Substitutions in a minibinder against a Bacteroides transposase

A lone tryptophan, set in a helix among aliphatic and charged neighbors, is the most distinctive residue of this site. The target is an IS116/IS110/IS902 transposase from Bacteroides, possibly just one domain of it, and the binder is a 63-residue miniprotein. All structures and outcomes described here are computed, and none has been measured.

Target sequence: MDVVLTNARDVKNITERKTDESDAEWLMLLHQYGLLKASFQPHNDAKRMRTLTRHRDTLSREASSIVLRMQKAMQQMNIKLTLVLSDITGKSGIRIIEAILAGERDPKKLADLADIQCKTPKEEIAKALEGNWEEDLLFVLRQNYDTFKHFCAQLDRCDTELEKLMENYRTEVAGTGRPSYKSDEKTL

Starting binder: RLSPYFKLLMFIILALTDPEYPPEARRFVNENAPEIIRALITGDDDALQSLYDRGMEVVRAAR

Each variant is made from the best design so far, called the reference, and compared with it. Substitutions always refer to the binder.

Q: The starting design has no reliable placement on the target, so its Phe6, in the first helix, and Glu20, in the following loop, have no assignable contacts. What does F6N/E20Q do?

A: Predicted affinity rises, and this variant becomes the reference. Asn6 hydrogen-bonds to the target's Glu163 and Glu167 and rests against Met166, while Gln20 lies along the target's Arg54 and hydrogen-bonds to it. An amide can donate hydrogen bonds to carboxylates, which phenylalanine cannot, but this variant alone does not tell us which substitution matters.

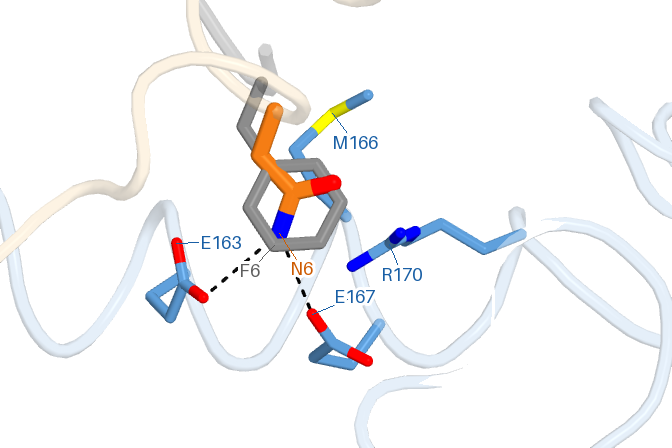
F6N beside the target's Glu163, Met166, Glu167 and Arg170, with the old side chain in gray, the new one in orange and target residues in blue. Only one of the repeated predictions is pictured each time, with dashes for its possible hydrogen bonds; the description keeps to bonds found in a majority of the models.

Q: The binder's Gln20 is hydrogen-bonded to the target's Arg54. What happens when Q20E restores the original glutamate?

A: Predicted binding is about the same, so the reference keeps Gln20. Glu20 forms a salt bridge with Arg54, and the binder's Leu9 gains a contact with the target's Leu36. The arginine seems to accept either partner. Since this variant differs from the start only by F6N, Asn6 appears to account for the earlier gain.

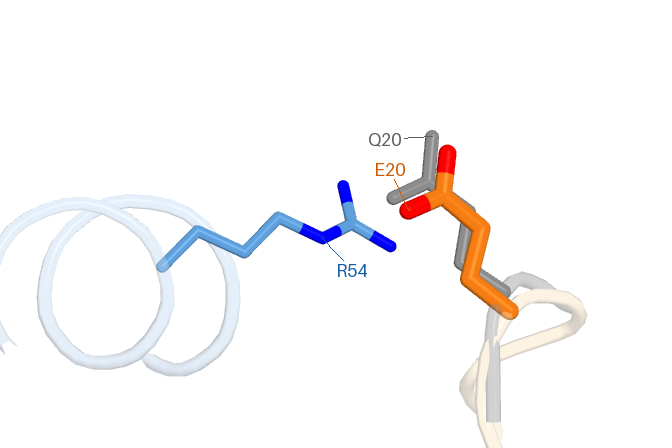
Q20E with the target's Arg54.

Q: Asn6 touches the target's Met166 and hydrogen-bonds to Glu163 and Glu167. How does N6I fare?

A: It is predicted to bind more weakly. Ile6 still meets Met166 but cannot bond to the glutamates. The backbone hydrogen bonds from the binder's Arg1 to Thr160 and from Ser3 to Glu163 also go, as does the contact of Met10 with the target's Thr53. With both phenylalanine and isoleucine doing worse than asparagine, a polar group here probably helps anchor the binder's N-terminal end.

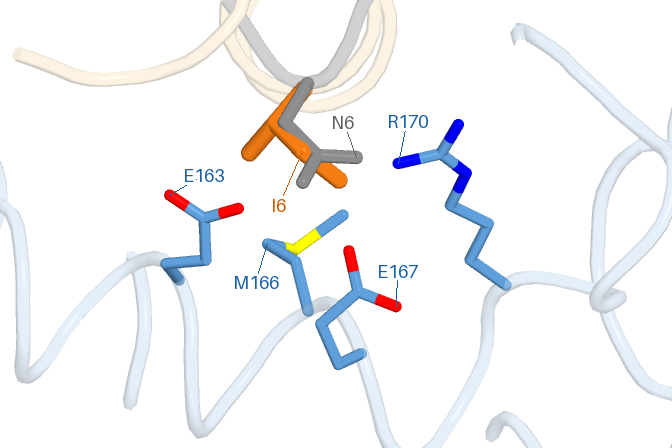
N6I among the target's Glu163, Met166, Glu167 and Arg170.

Q: Leu2, just ahead of the binder's first helix, lies against the target's Asp159, Leu162 and Glu163. What is the effect of L2M?

A: Predicted affinity hardly moves, and Leu2 stays. Met2 keeps Asp159 and Leu162 but leaves Glu163. The binder's Arg1 loses its backbone bond to Thr160, while its Ile41 reaches the target's Val4. Another nonpolar chain can apparently cover Leu162 about as well.

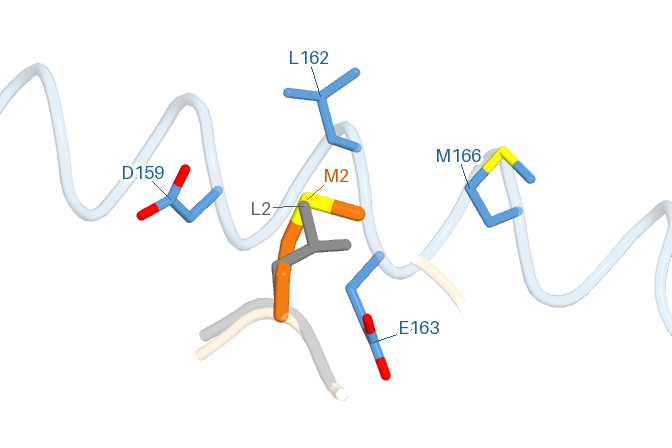
L2M near the target's Asp159, Leu162, Glu163 and Met166.

Q: Leu16, in the first helix, contacts the target's Asp23 and Trp26. What follows from shortening it with L16A?

A: The change is computed to be roughly neutral and is not kept. Ala16 touches only Asp23. The binder's Tyr5 loses a hydrogen bond to the backbone of the target's Leu35, Ile36 leaves Trp26, and Ile41 leaves Tyr33. In exchange, the binder's Leu9 meets Arg170 and Thr17 meets Ala46. The leucine's contact with the tryptophan seems dispensable, perhaps because the interface readjusts.

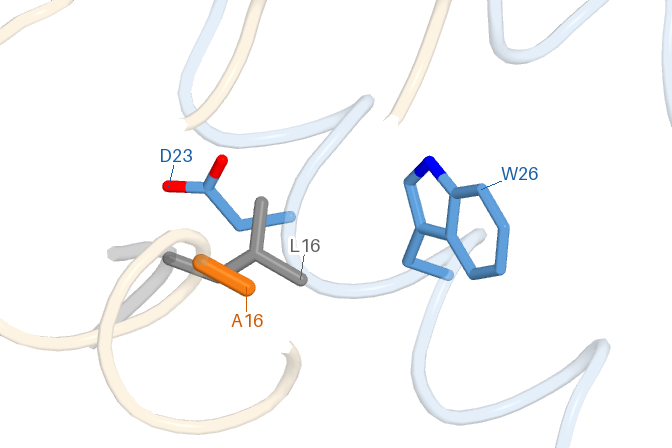
L16A next to the target's Asp23 and Trp26.

Q: The binder's Arg1 bonds through its backbone to Thr160, Leu14 sits against Met49, Arg50 and Thr53, Leu16 touches Asp23 and Trp26, and Arg26 in the second helix forms salt bridges with Asp20 and Asp23. What does R1S/L14G/L16Q/R26F do?

A: Predicted affinity falls sharply, and the binder can no longer be placed with confidence. Glycine removes a nonpolar side chain and tends to destabilize helices, while phenylalanine offers the aspartates no countercharge. Either could be costly, but no single substitution can be blamed.

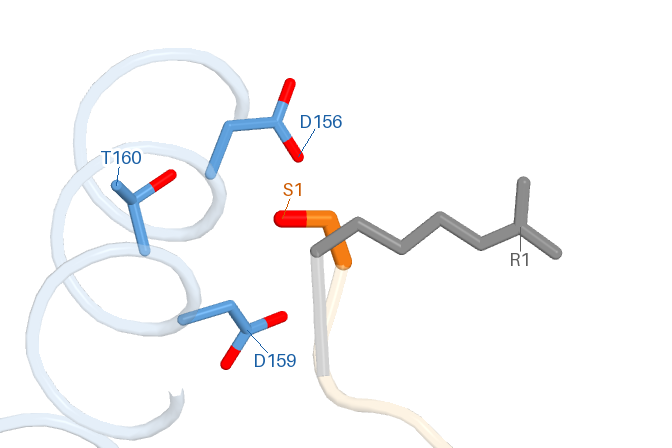
R1S, with the variant laid onto the reference's pose, beside the target's Asp156, Asp159 and Thr160.

Q: Asp18, in the loop after the first helix, touches the target's Arg50 and forms a salt bridge with Arg54. How does D18L compare?

A: This substitution is predicted to diminish binding, and it leaves the pose uncertain. Leucine is close to aspartate in shape but has no charge, so the likely cost is the lost pairing with an arginine-rich patch.

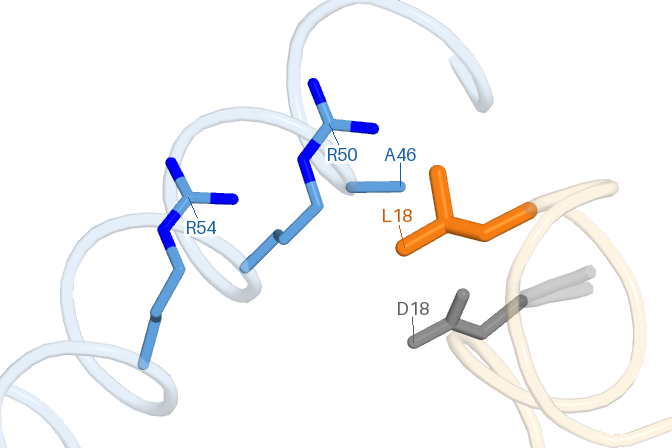
D18L with the target's Ala46, Arg50 and Arg54.

Q: The binder's Leu2 spans the target's Asp159, Leu162 and Glu163. What about the smaller side chain of L2V?

A: Binding is predicted to be essentially unchanged, and the reference stands. Val2 retains Asp159 and Leu162. The binder's Arg1 loses its bond to Thr160 and Met10 slips off Leu162, but Tyr5 reaches Ala174, Leu9 reaches Leu36, and Leu40 makes a backbone hydrogen bond with Gly175. Taken with methionine, this suggests that the exact size of the nonpolar group matters little.

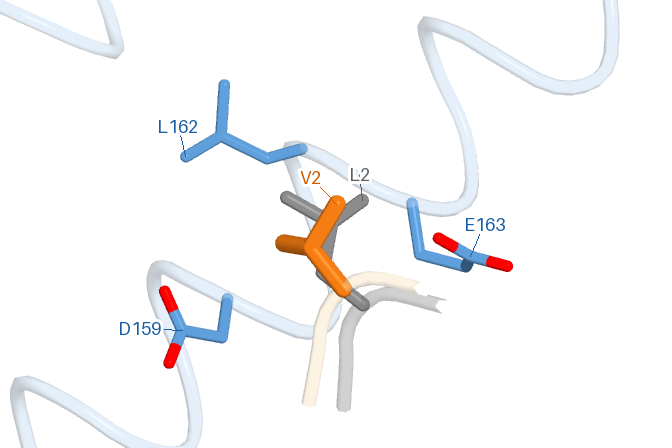
L2V beside the target's Asp159, Leu162 and Glu163.

Q: Leu9, in the first helix, touches the target's Leu30 and Met166. What comes of swapping it for its isomer with L9I?

A: The variant is predicted to bind more tightly and becomes the reference. Ile9 touches the same residues, so its own contacts do not explain the gain. The binder's Tyr5, one turn away, now also meets the target's Ala174 and Gly175. Branching closer to the backbone may seat the helix a little differently.

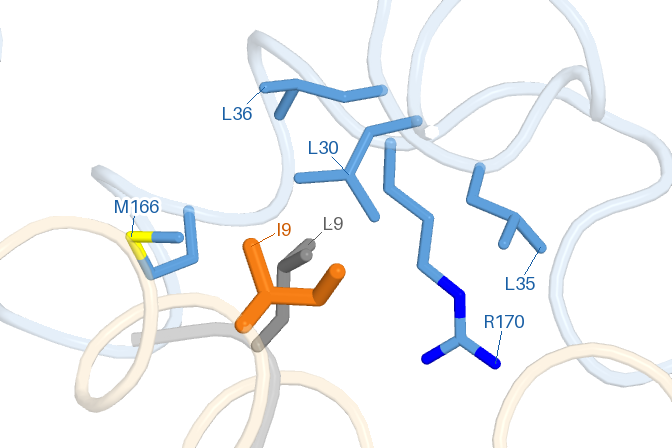
L9I among the target's Leu30, Leu35, Leu36, Met166 and Arg170.

Q: In this reference, the binder's Arg26 lies against Asp20 and forms a salt bridge with Asp23, while Asn30 hydrogen-bonds to the target's Ser22 and Trp26. What is the result of R26H/N30E?

A: The pair is computed to be strongly unfavorable, with no dependable pose. Histidine is shorter than arginine and mostly neutral, and glutamate brings negative charge toward an acidic stretch. Together they probably spoil the charge match, though their separate effects are unknown.

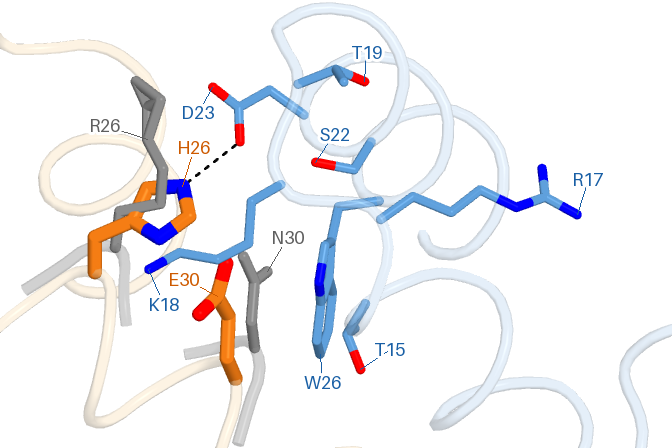
N30E and R26H with the target's Thr15, Arg17, Lys18, Thr19, Ser22, Asp23 and Trp26.

Q: Leu2 still rests on the target's Asp159, Leu162 and Glu163. What does L2D do?

A: Predicted affinity drops steeply, and no convincing placement remains. Aspartate would sit between acidic target residues while giving up the nonpolar contact with Leu162, so both repulsion and lost packing are plausible causes.

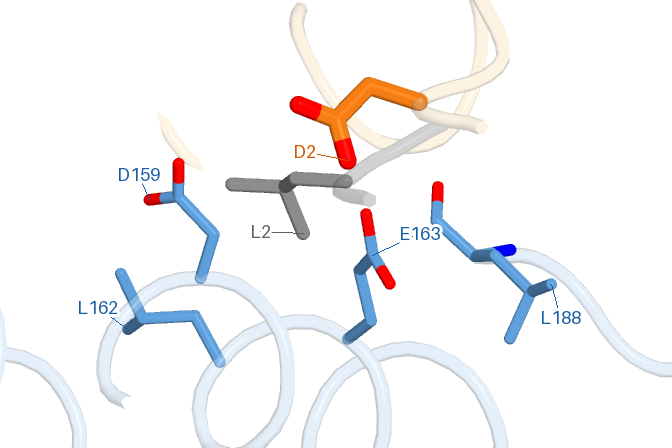
L2D near the target's Asp159, Leu162, Glu163 and Leu188.

Q: The binder's Leu2 contacts Asp159, Leu162 and Glu163, Leu16 contacts Asp23 and Trp26, Asp18 adjoins Arg50 and pairs with Arg54, and Ala33 in the second helix touches the target's Ile14 and Trp26. How does L2I/L16I/D18M/A33L fare?

A: It is predicted to bind far more weakly, and its pose is unresolved. D18M removes the same charge as D18L, and a leucine at 33 may crowd the target's tryptophan. L2I is a less likely culprit, given valine and methionine at that position, but none of these is tested alone.

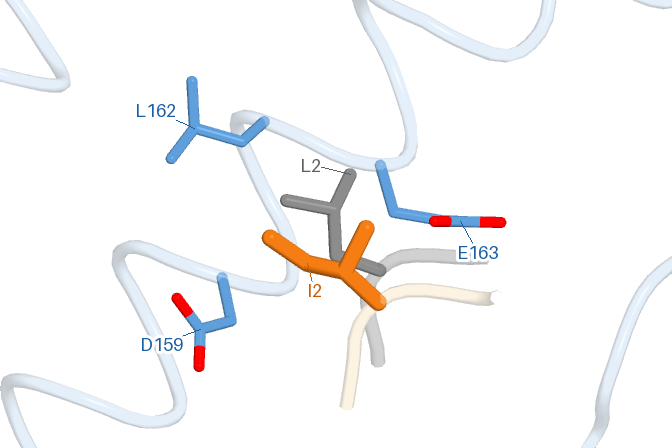
L2I with the target's Asp159, Leu162 and Glu163.

Q: The binder's Tyr5 hydrogen-bonds to the backbone of the target's Leu35 and nestles among Leu35, Arg170, Ala174 and Gly175. Ile13, in the same helix, meets Phe40, Ala46 and Met49. What happens with Y5I/I13A?

A: A large fall in affinity is predicted. Ile5 only grazes Leu35 and Arg170, and Ala13 keeps just Met49. The binder's Ile41 also leaves Leu35. New contacts from Asn6 to Arg170 and from Ile9 to Leu35 and Leu36 do not compensate. Both smaller side chains probably leave space unfilled, and isoleucine lacks tyrosine's hydroxyl, but the loss cannot be divided between them.

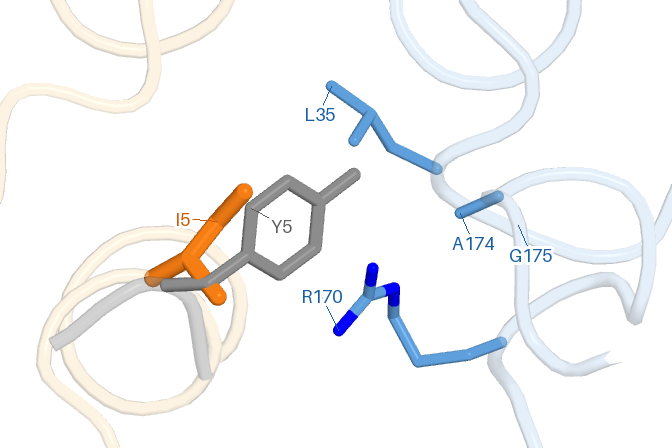
Y5I beside the target's Leu35, Arg170, Ala174 and Gly175.

Q: The binder's Met10 touches Met49, Thr53, Leu162 and Met166, Ile13 touches Phe40, Ala46 and Met49, Asp18 engages Arg50 and Arg54, and Val29 leans on the target's Trp26. What is the effect of M10T/I13L/D18A/V29D?

A: The combination is predicted to diminish binding greatly, and the binder has no trustworthy pose. Threonine shortens a nonpolar contact, alanine removes the salt bridge, and aspartate puts a charge against the tryptophan. Any of these might contribute, and the effect of I13L is hidden among them.

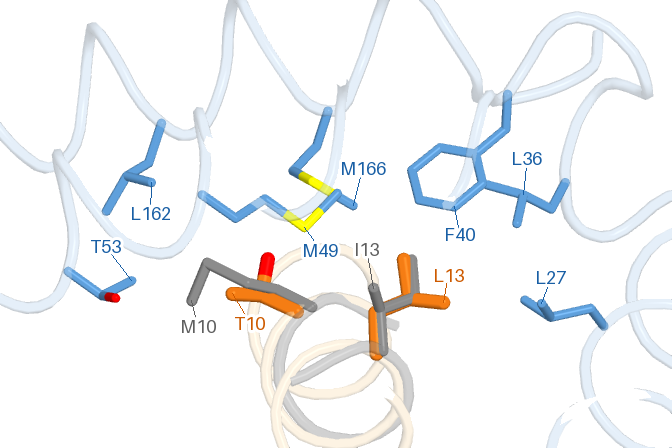
I13L and M10T, with the variant laid onto the reference's pose, among the target's Leu27, Leu36, Phe40, Met49, Thr53, Leu162 and Met166.

Q: Leu2 has the target's Asp159, Leu162 and Glu163 as its partners. How does L2H compare?

A: Predicted binding is much weaker, with no well-defined pose. Histidine carries no negative charge, so repulsion cannot be the whole story at this position. The tolerance of methionine and valine, but not aspartate or histidine, points to a need for a nonpolar side chain against Leu162.

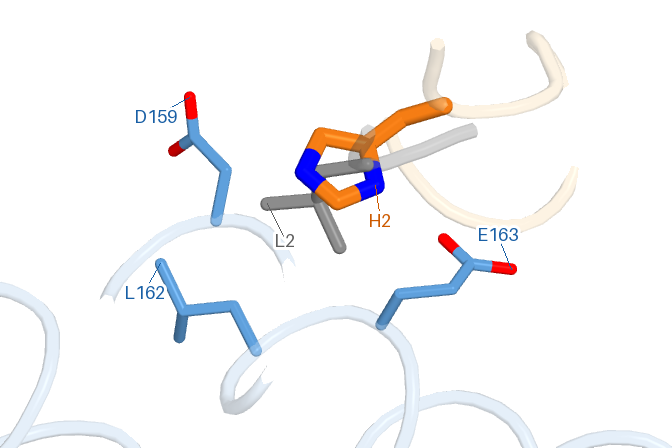
L2H next to the target's Asp159, Leu162 and Glu163.

Q: The binder's Arg1 bonds by its backbone to Thr160, Asn6 engages Glu163, Met166 and Glu167, Asn30 bonds to Ser22 and Trp26, and Pro34 in the second helix touches the target's Val11. What does R1H/N6W/N30M/P34R do?

A: This set is computed to be highly unfavorable, and the pose becomes unreliable. Replacing both asparagines probably sacrifices their hydrogen bonds, and the bulk of tryptophan may fit poorly at 6. That agrees with N6I, although it singles out no substitution.

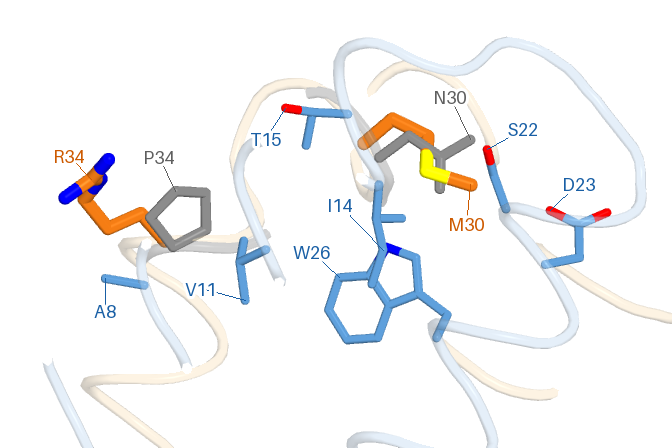
N30M and P34R with the target's Ala8, Val11, Ile14, Thr15, Ser22, Asp23 and Trp26.

Q: The binder's Arg1 has its backbone bond to Thr160, Pro34 touches Val11, and Ile37 in the second helix touches the target's Trp26 and Tyr33. Leu48, in the third helix, has no consistent target contact. What follows from R1F/P34K/I37M/L48Q?

A: These substitutions are predicted to boost binding, and all are carried forward. Phe1 keeps the backbone bond, Lys34 only brushes Val11, and Gln48 has no steady partner on the target. Met37 retains Trp26 and Tyr33 and adds Leu29 and Leu35, while the binder's Ile13 gains Leu36. The longer, flexible methionine may fill this nonpolar patch better, but the credit belongs to the set.

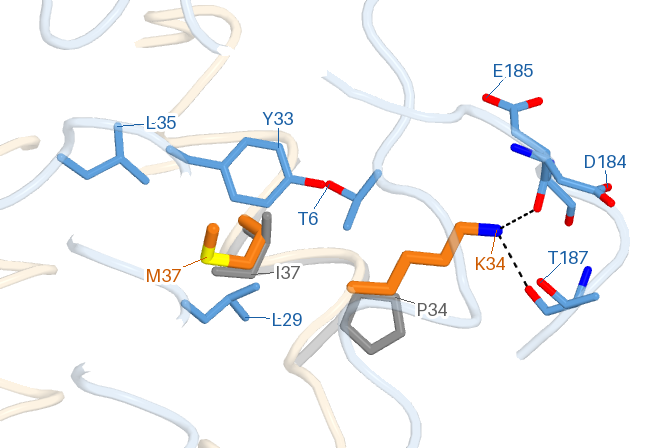
I37M and P34K with the target's Thr6, Leu29, Tyr33, Leu35, Asp184, Glu185 and Thr187.

That variant is the best design overall. It carries R1F/F6N/L9I/E20Q/P34K/I37M/L48Q, has a confidently modelled interface, and is predicted to bind far more tightly than the start.

Final binder: FLSPYNKLIMFIILALTDPQYPPEARRFVNENAKEIMRALITGDDDAQQSLYDRGMEVVRAAR

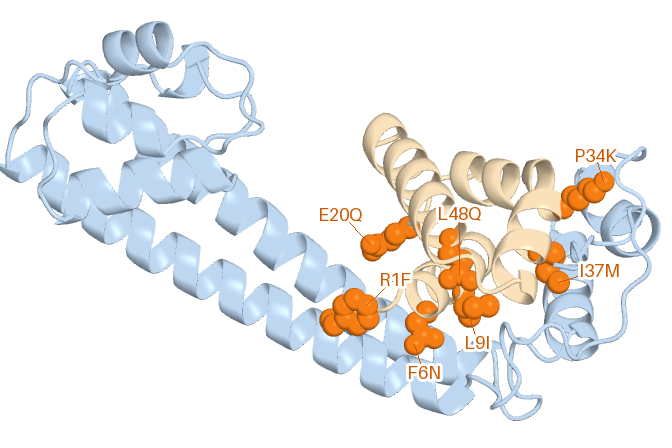
The whole final complex, with the target in pale blue, the binder in pale orange and side chains that differ from the start as orange spheres.

The predictions favor a nonpolar core with well-matched polar groups around it. The binder's first helix supplies Ile9, Met10, Ile13 and Leu14 to a surface that includes the target's Leu36, Phe40, Met49, Thr53, Leu162 and Met166, with Tyr5 bonding to the Leu35 backbone. The second helix surrounds the target's Trp26 with Val29, Ala33, Ile36 and Met37. Of these positions, only 9 is tested alone, and there isoleucine is preferred to leucine.

The clearest preferences are for a nonpolar side chain at binder position 2, asparagine at 6 facing Glu163 and Glu167, and aspartate at 18 facing Arg54. Evidence from combined substitutions also supports keeping Arg26 by the target's Asp20 and Asp23, and Asn30 by its Ser22 and Trp26. Position 16 tolerates alanine, and position 20 takes glutamine or glutamate. The predictions argue against aspartate or histidine at 2, hydrophobic replacements at 6 or 18 and, with less certainty about the individual positions, shrinking the first helix's core side chains or bringing negative charge near the target's tryptophan.